# Mutating a nanobody against a MaoC-like domain-containing protein

The target is a MaoC-like domain-containing protein from Chloroflexota.

Target sequence: MTTDAFAGQRYFEDVALGDEFVENQQPTTEHVLEFLASGQGPSGGGPGGGRFSDASEAKRQGLERPIVPGTMSTAMITRIVTDWMGPLGRIVSLDVSFRRPVLHNDALRCLAVVTDAGDDALEAGGPAIVRLDLALENDRGERPVQGTAEVELPRRT

Starting nanobody, numbered sequentially along the chain: QVQLQESGGGLVQAGGSLRLSCAVSGSSLSNYDTGWYRQAPGKQREFVASIEKDGDTDYRDSVKGRFTISRDNAKNTVYLQMNSLKPEDTAVYYCNALKRVSKGGQEFYSYWGQGTQVTVSS

Co-folded model of the target and the binder:
């Protein structure tokens, strides 16, 4: 298809080693409570208590605010990757490391850089796969979540 | 009870060096991910550097190449070597220790020191 119906689509040929992108995210207390209520949280079905919603428990743990569940952080990183790659791309692998807690209402920047544009693997007969390094960075300068993704992108040809 | 005590701050001229120490008592440092933070007057506390239990480090971009975090588990101490200091590095520096209690649950305990003043004159 030669039309612009896929104007938001990223193709393998569009990507270069060292390409960077940033998206802003803010997991508000309301967003976390909705996530927990939807059954996608660690409790498996309802509003979680304790470390995800209880300010008193957070303070006892030496935290300023309750924490964002790791599953929600993974969903944020997944969405940033899928938005970048477009609808015809596919995530081949995603590894996420949780180094520090993400707190409710943290202003986050998802930072991404292309660390392998996939040219060598494609030349050797492999699929058109690009590798990204990813991080969530808060307004304190911490990177509580870091990850890597491999993404298969469509070819223009 | 886990306690953190910073030392090694002081007044230094721009371009100079300081080494901060954070002595941990009441628990073994080997159980913690640790880091250094700083706060200038009227500003939000900000991340400087971290070192995880496995030795992996991270740095604020503005200090990369100038600052080095390290730890000595035998001495129960975390260090921040600060080289090529600039006036904008002036702040109270705080040590932090973070423990994850349960591998399957995300239960965290965060401990802070009292801080040590670093002043960099131009």
């Amino acid at each position: 298809m030669t039309t612009d119906a896929f104007a938001g689509q990223r193709y393998f040929e569009d990507v270069a080693l060292g390409d960077e992108f940033v998206e802003n995210q803010q997991p508000t207390t309301e967003h976390v409570l909705e996530f927990l209520a939807s059954g996608q949280g660690p409790s498996g079905g309802g509003p979680g208590g304790g470390r995800f919603s209880d300010a008193s428990e957070a303070k006892r743990q030496g935290l300023e605010r309750p924490i964002v569940p790791g599953t929600m952080s993974t969903a944020m990183i997944t969405r940033i990757v899928t938005d970048w790659m477009g609808p015809l791309g596919r995530i081949v692998s995603l590894d996420v490391s949780f180094r520090r807690p993400v707190l409710h209402n943290d202003a986050l920047r998802c930072l991404a850089v292309v660390t392998d544009a996939g040219d060598d693997a494609l030349e050797a007969g492999g699929p058109a796969i690009v590798r990204l390094d990813l991080a969530l960075e808060n307004d304190r300068g911490e990177r509580p979540v870091q990850g890597t993704a491999e993404v298969e992108l469509p070819r223009r040809t | 009870q886990v306690q953190l005590q910073e030392s090694g701050g002081g007044l230094v001229q721009a371009g100079g060096s300081l080494r901060l120490s954070c002595a941990v008592s009441g628990s073994s440092l080997s159980n913690y991910d640790t880091g250094w933070y700083r706060q200038a007057p009227g500003k939000q506390r900000e991340f400087v550097a971290s070192i995880e239990k496995d030795g992996d480090t991270d740095y604020r971009d503005s200090v990369k190449g100038r600052f080095t975090i390290s730890r000595d588990n035998a001495k129960n101490t975390v260090y921040l070597q600060m080289n090529s200091l600039k006036p904008e590095d002036t702040a109270v520096y705080y040590c932090n220790a973070l423990k994850r209690v349960s591998k399957g649950g995300q239960e965290f305990y965060s401990y802070w020191g009292q801080g040590t003043q670093v002043t960099v004159s131009s």

All structures and outcomes here are computed predictions, with no experimental check.

## Trial 1: K99Y, G104W

With K99Y and G104W in CDR3, the nanobody ranks better than the starting design and becomes the running best. Neither position touches the target steadily before or after, so contacts do not explain the gain.

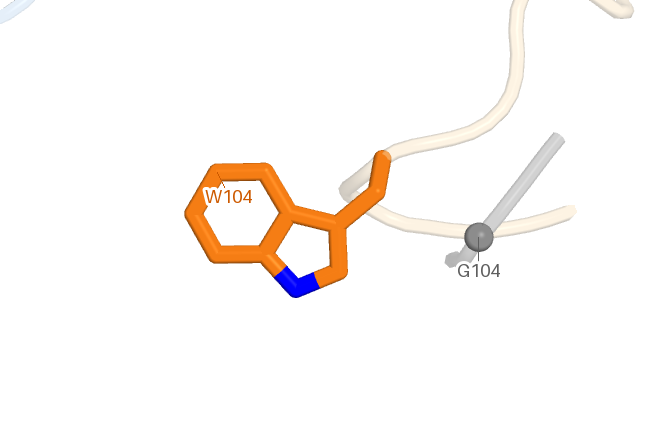
G104W, with the old binder overlaid on the new pose and no target residue near enough to draw; close-ups show old side chains gray, new ones orange and target residues blue. Dashes in these pictures mark polar contacts in a single prediction; the discussion ignores those that don't recur across predictions.

## Trial 2: Q106Y, S110T

Q106Y and S110T, both in CDR3, leave predicted affinity about level and are not kept. The tyrosine still packs on target F52 and adds P42, but loses a backbone hydrogen bond to target R51. The threonine retains the backbone bond to target Q61 but leaves G62. These gains and losses may cancel.

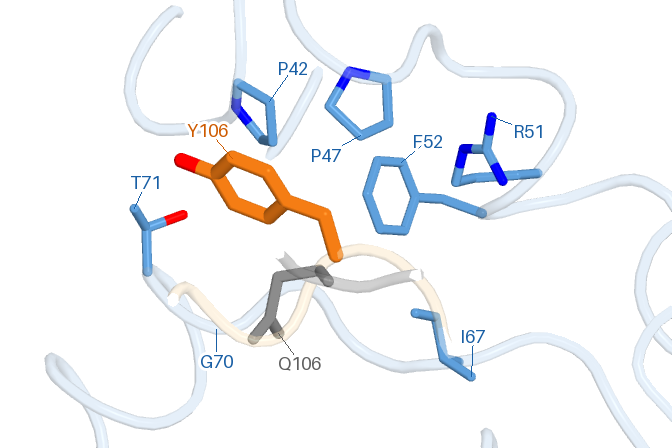
Q106Y beside target P42, R51 and F52.

## Trial 3: T34L, D58E, N96L, L98T

Combining T34L in CDR1, D58E in CDR2, and N96L and L98T in CDR3 is computed to be highly unfavorable, and the set is dropped. No reliable pose emerges. Of the original residues, only L98 packs against the target, at R100 and P101, so losing that hydrophobic contact is one plausible cause.

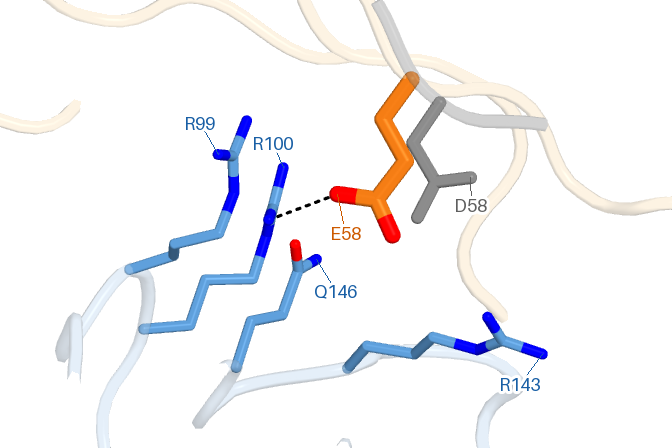
D58E near target R143 and Q146.

## Trial 4: E52W, L98W, Y109D

Under E52W in CDR2 plus L98W and Y109D in CDR3, predicted affinity falls steeply, so the running best stands. The model cannot place this variant with confidence. Two bulky rings may crowd the target's R99–P101 loop, while aspartate lacks the broad face that binder Y109 lays against target Q61.

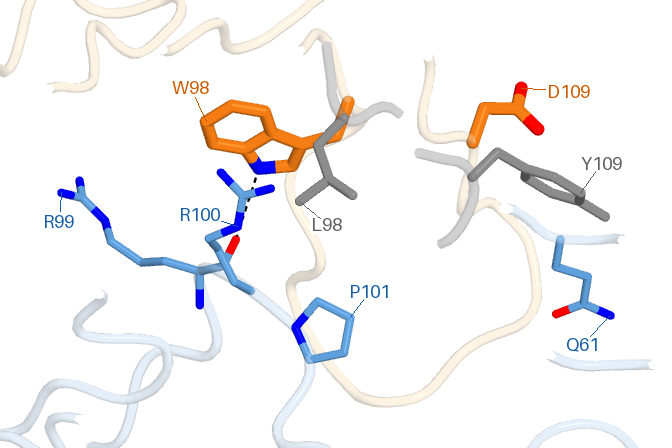
L98W and Y109D with target Q61, R100 and P101.

## Trial 5: T34V, D56N, F108Q

The variant carrying T34V, D56N and F108Q ranks far worse and is discarded. Its pose is uncertain. Asparagine removes the charge behind CDR2's salt bridge from D56 to target R99. In CDR3, polar glutamine replaces a ring that packs on target I67, R100 and P101. Either loss could matter.

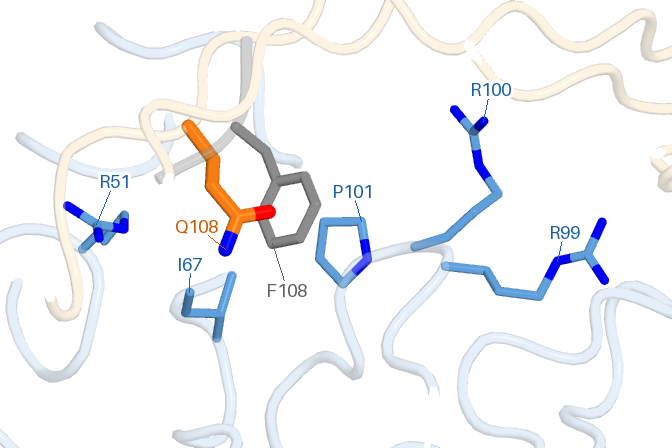
F108Q among target I67, R100 and P101.

## Trial 6: T34V, D56S, S102D, F108W

Together, T34V, D56S, S102D and F108W are predicted to stabilize the complex, giving a new running best. The larger ring at 108 keeps the phenylalanine's contacts and extends to target F98 and R99. Binder V34 only grazes target R100, and D102 in CDR3 has no lasting contact.

Binder S56 gives up the salt bridge to target R99. Since this design tolerates both that loss and T34V, F108Q becomes the likeliest explanation for trial 5.

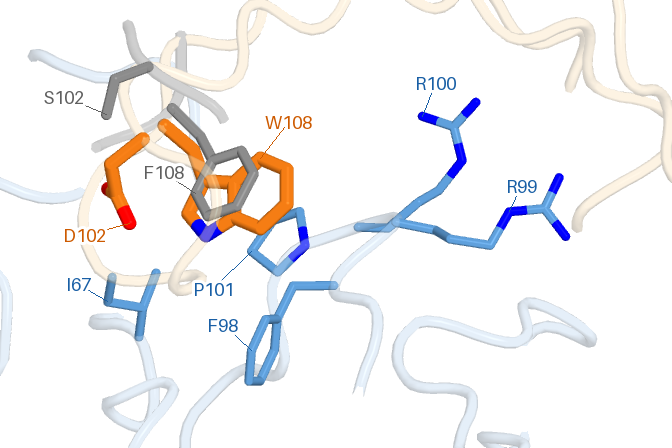
F108W and S102D with target I67 and F98 through P101.

## Trial 7: V34W, L98W, W108D

V34W, L98W and W108D produce a large drop in predicted affinity and are rejected. No dependable pose is found. All three positions lie near target R100, but its positive charge does not guarantee a welcome for aspartate. The short acid probably cannot replace the ring's packing, and two new tryptophans may not fit.

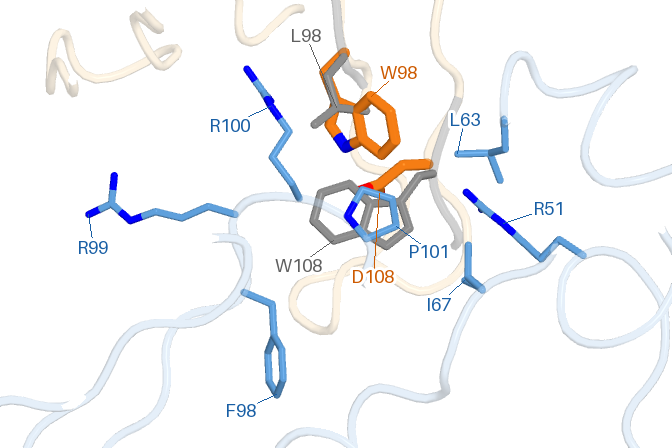
W108D and L98W around target I67, R100 and P101.

## Trial 8: E52W, N96Y, R100W

Introducing E52W, N96Y and R100W is predicted to destabilize the complex severely, and none is kept. The binder's placement is unresolved. In the running best, binder E52 forms a salt bridge with target R99, binder R100 hydrogen-bonds to the backbone of target F98, and binder N96 brushes target R100. Large aromatics may suit these polar surroundings poorly.

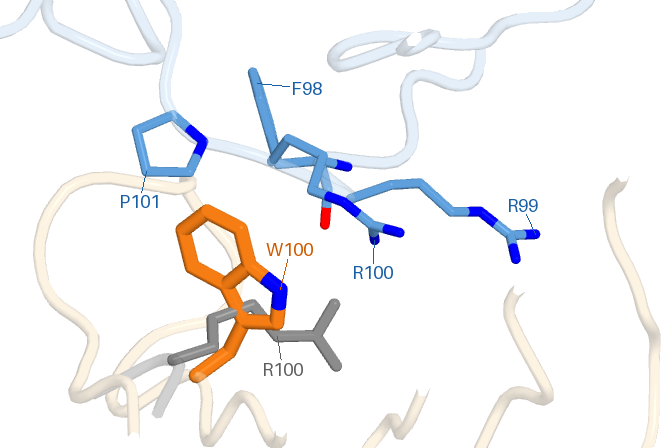
Binder R100W beside target F98 and R99.

## Trial 9: D33Y, D58E, N96E, S110N

With D33Y, D58E, N96E and S110N, the design ranks far worse and is set aside. Locally the chemistry looks attractive: binder Y33 in CDR1 hydrogen-bonds to target R100, and E96 forms a salt bridge with it. Binder N110 preserves the serine's contacts, and E58 remains peripheral.

Elsewhere, framework Q44 loses its bond to the backbone of target D139, binder G105 loses its backbone bond to target G70, and binder W108 leaves target I67. The new bonds may come at the expense of the overall fit.

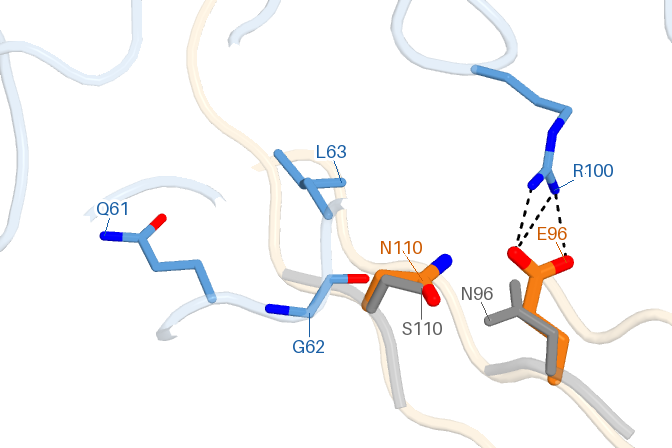
S110N and N96E with target Q61, G62 and R100.

## Trial 10: G35L, E107Q, Y109N, S110T

Predicted affinity falls sharply with G35L, E107Q, Y109N and S110T, leaving the running best unchanged. Binder L35 in CDR1 gains packing on target R100, but neutral Q107 forfeits a salt bridge to target R51. Binder N109 and T110 lose their packing and backbone bond, respectively, with target Q61.

The contacts with target I67 and the D139 backbone vanish again. New hydrogen bonds from binder S50 and W112 apparently do not compensate.

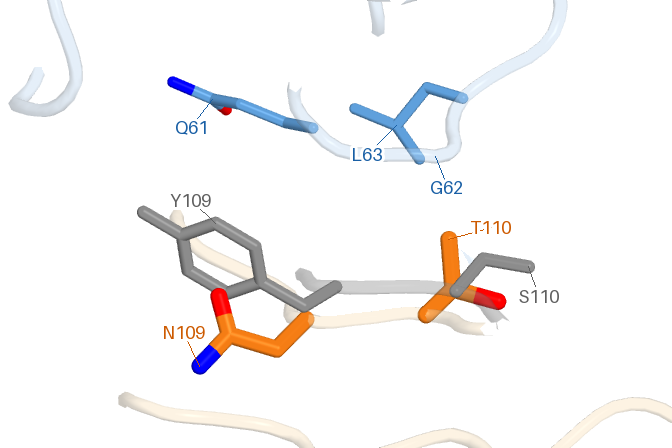
S110T and Y109N beside target Q61, G62 and L63.

## Trial 11: Y32L, S50V, W108F

Y32L in CDR1, S50V in CDR2 and the reversion W108F are computed to be favorable, and this becomes the running best. Neither L32 nor V50 holds a steady target contact. Phenylalanine releases target F98 and R99 but still packs on I67, R100 and P101, suggesting that tryptophan's extra reach is dispensable.

Binder Y37 and N96 now hydrogen-bond to target R100, while binder R100 trades its bond to target F98 for packing on target R99. This rearrangement may explain the gain, though no single mutation can be credited.

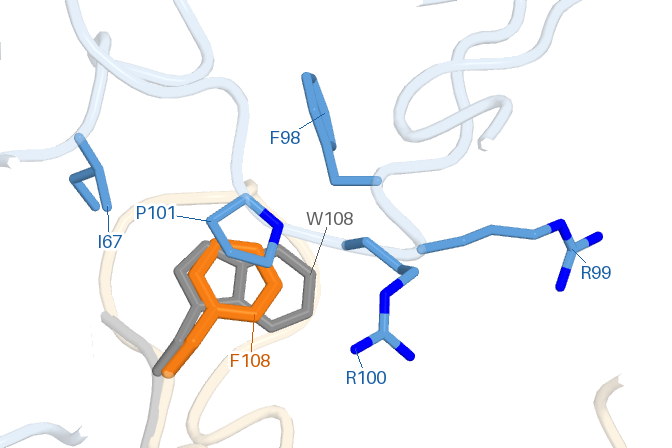
W108F against target I67 and F98 through P101.

## Trial 12: L98W, Y109V

The pair L98W and Y109V ranks far worse and is not retained. Although larger than leucine, W98 packs on target R100 alone and loses P101. The small V109 scarcely reaches target Q61. Contacts with target I67, G70 and the D139 backbone also disappear, suggesting that the altered shapes shift the binder.

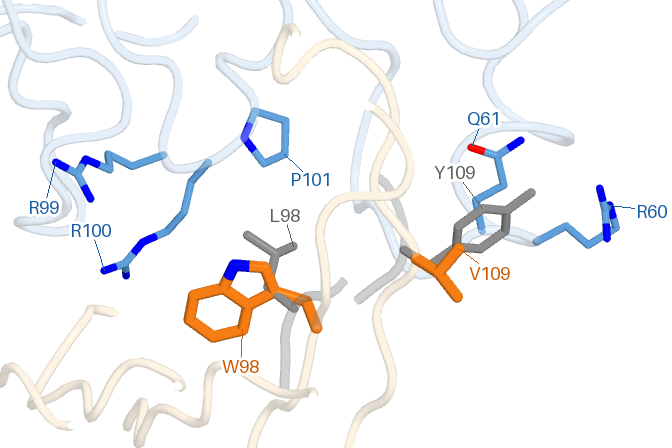
L98W and Y109V near target Q61, R100 and P101.

## Trial 13: E52Q, E107Y, F108V, Y109A

E52Q, E107Y, F108V and Y109A are computed to be strongly unfavorable, so the running best stays. Binder Q52 and Y107 form hydrogen bonds but sacrifice the salt bridges to target R99 and R51. Binder Y107 takes over packing on target R100 and P101, while the shortened V108 and A109 make only glancing contacts. The relocated ring does not cover target I67, and the backbone bond to target G70 breaks.

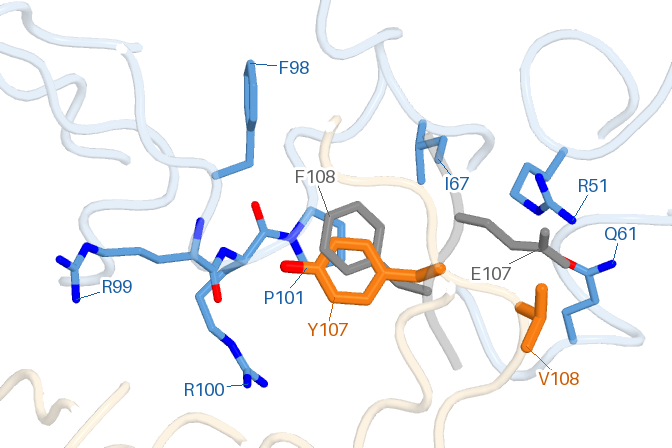
E107Y and F108V with target R51, I67, R100 and P101.

## Trial 14: G105T, F108L

With G105T and F108L in CDR3, predicted affinity falls, though less steeply, and both are dropped. Leucine keeps target I67 and P101, gains L63 and a backbone bond to Q61, and loses R100. Threonine bonds through its backbone to target R51 instead of G70, while binder Q106 and E107 lose their polar links to that arginine. Glycine's flexibility may help this loop sit properly.

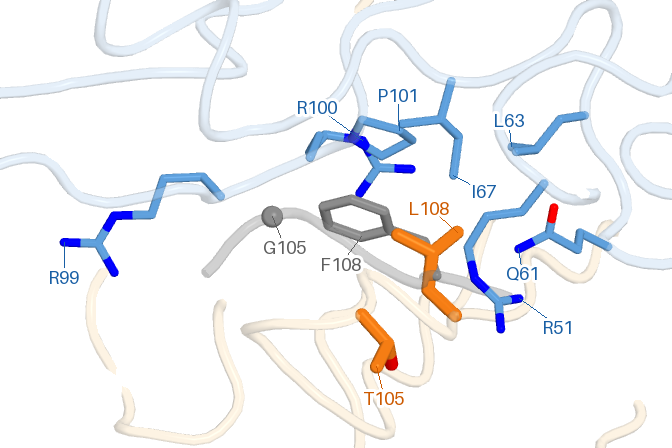
F108L and G105T among target R51, L63, I67 and P101.

## Trial 15: V34T, S56D, K103P, Q106E

V34T, S56D, K103P and Q106E make no appreciable difference to predicted affinity and are not carried forward. The two reversions have no steady contacts, and binder P103, like the lysine, only skims target F98. Glutamate keeps glutamine's packing on target P42 and F52 and its backbone bond to R51, losing only the bond to G70. These positions appear fairly tolerant.

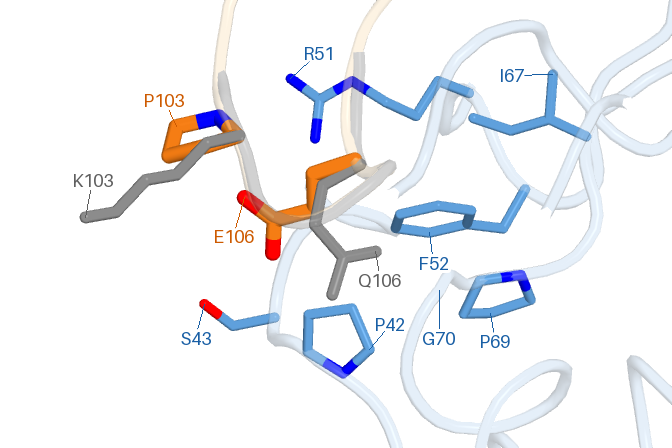
Q106E and K103P with target P42, R51, F52 and G70.

## Trial 16: K103I, F108Q

K103I and F108Q are predicted to destabilize the complex greatly and are rejected. No trustworthy pose results. Because binder position 103 hardly meets the target and accepts proline, the likelier cause is the loss of hydrophobic packing at 108, echoing trial 5.

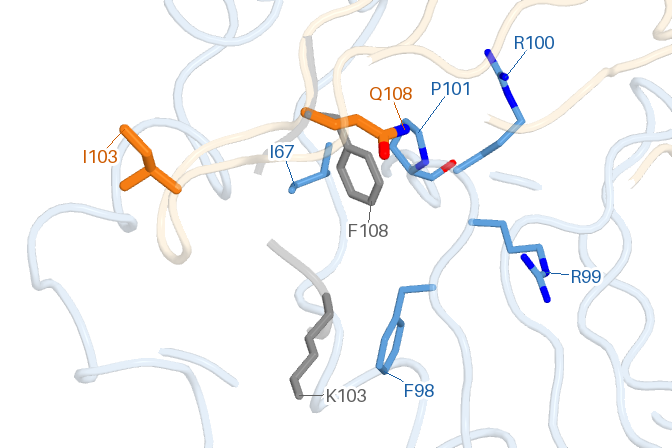
F108Q and K103I, overlaid on the running best's pose, with target I67 and F98 through P101.

## What the predictions favor against this target

The best design overall comes from trial 11. It carries Y32L, T34V, S50V, D56S, K99Y, S102D and G104W, ranks far better than the start and has a confidently modelled interface.

Final sequence: QVQLQESGGGLVQAGGSLRLSCAVSGSSLSNLDVGWYRQAPGKQREFVAVIEKDGSTDYRDSVKGRFTISRDNAKNTVYLQMNSLKPEDTAVYYCNALYRVDKWGQEFYSYWGQGTQVTVSS

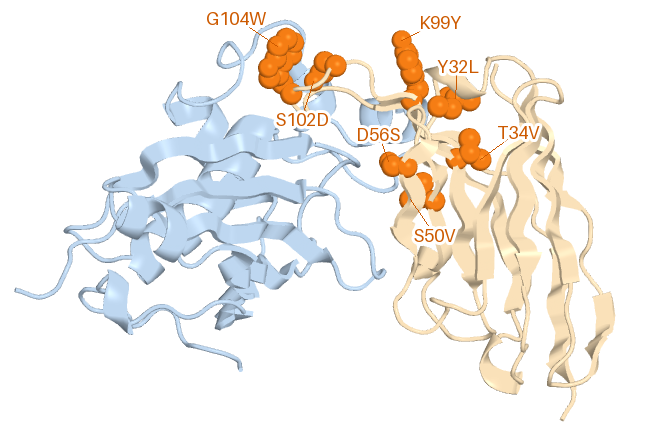
The final complex, with the target pale blue, the binder pale orange and side chains that differ from the start as orange spheres.

None of the retained mutations makes a steady target contact, so their benefit is presumably indirect. Mutations always come in groups, which makes each preference below an inference.

The predictions favor hydrophobic packing around target I67 and the R100–P101 loop, supplied by phenylalanine or tryptophan at binder 108 and leucine at 98. They favor tyrosine at 109 against target Q61, with S110 bonding to that residue's backbone. Glutamates at binder 52 and 107 pair with target R99 and R51, neutral N96 hydrogen-bonds to target R100, and glycine at 105 bonds to the backbone of target G70. Framework Y37, Q44 and F47, never varied here, hold the target's D139–E142 loop.

The changes to avoid are small or polar residues at binder 108, shorter ones at 109, and tryptophan at 52 or 98. Above all, the predictions favor preserving the contacts spread across this surface over adding new bonds to target R100 at their expense.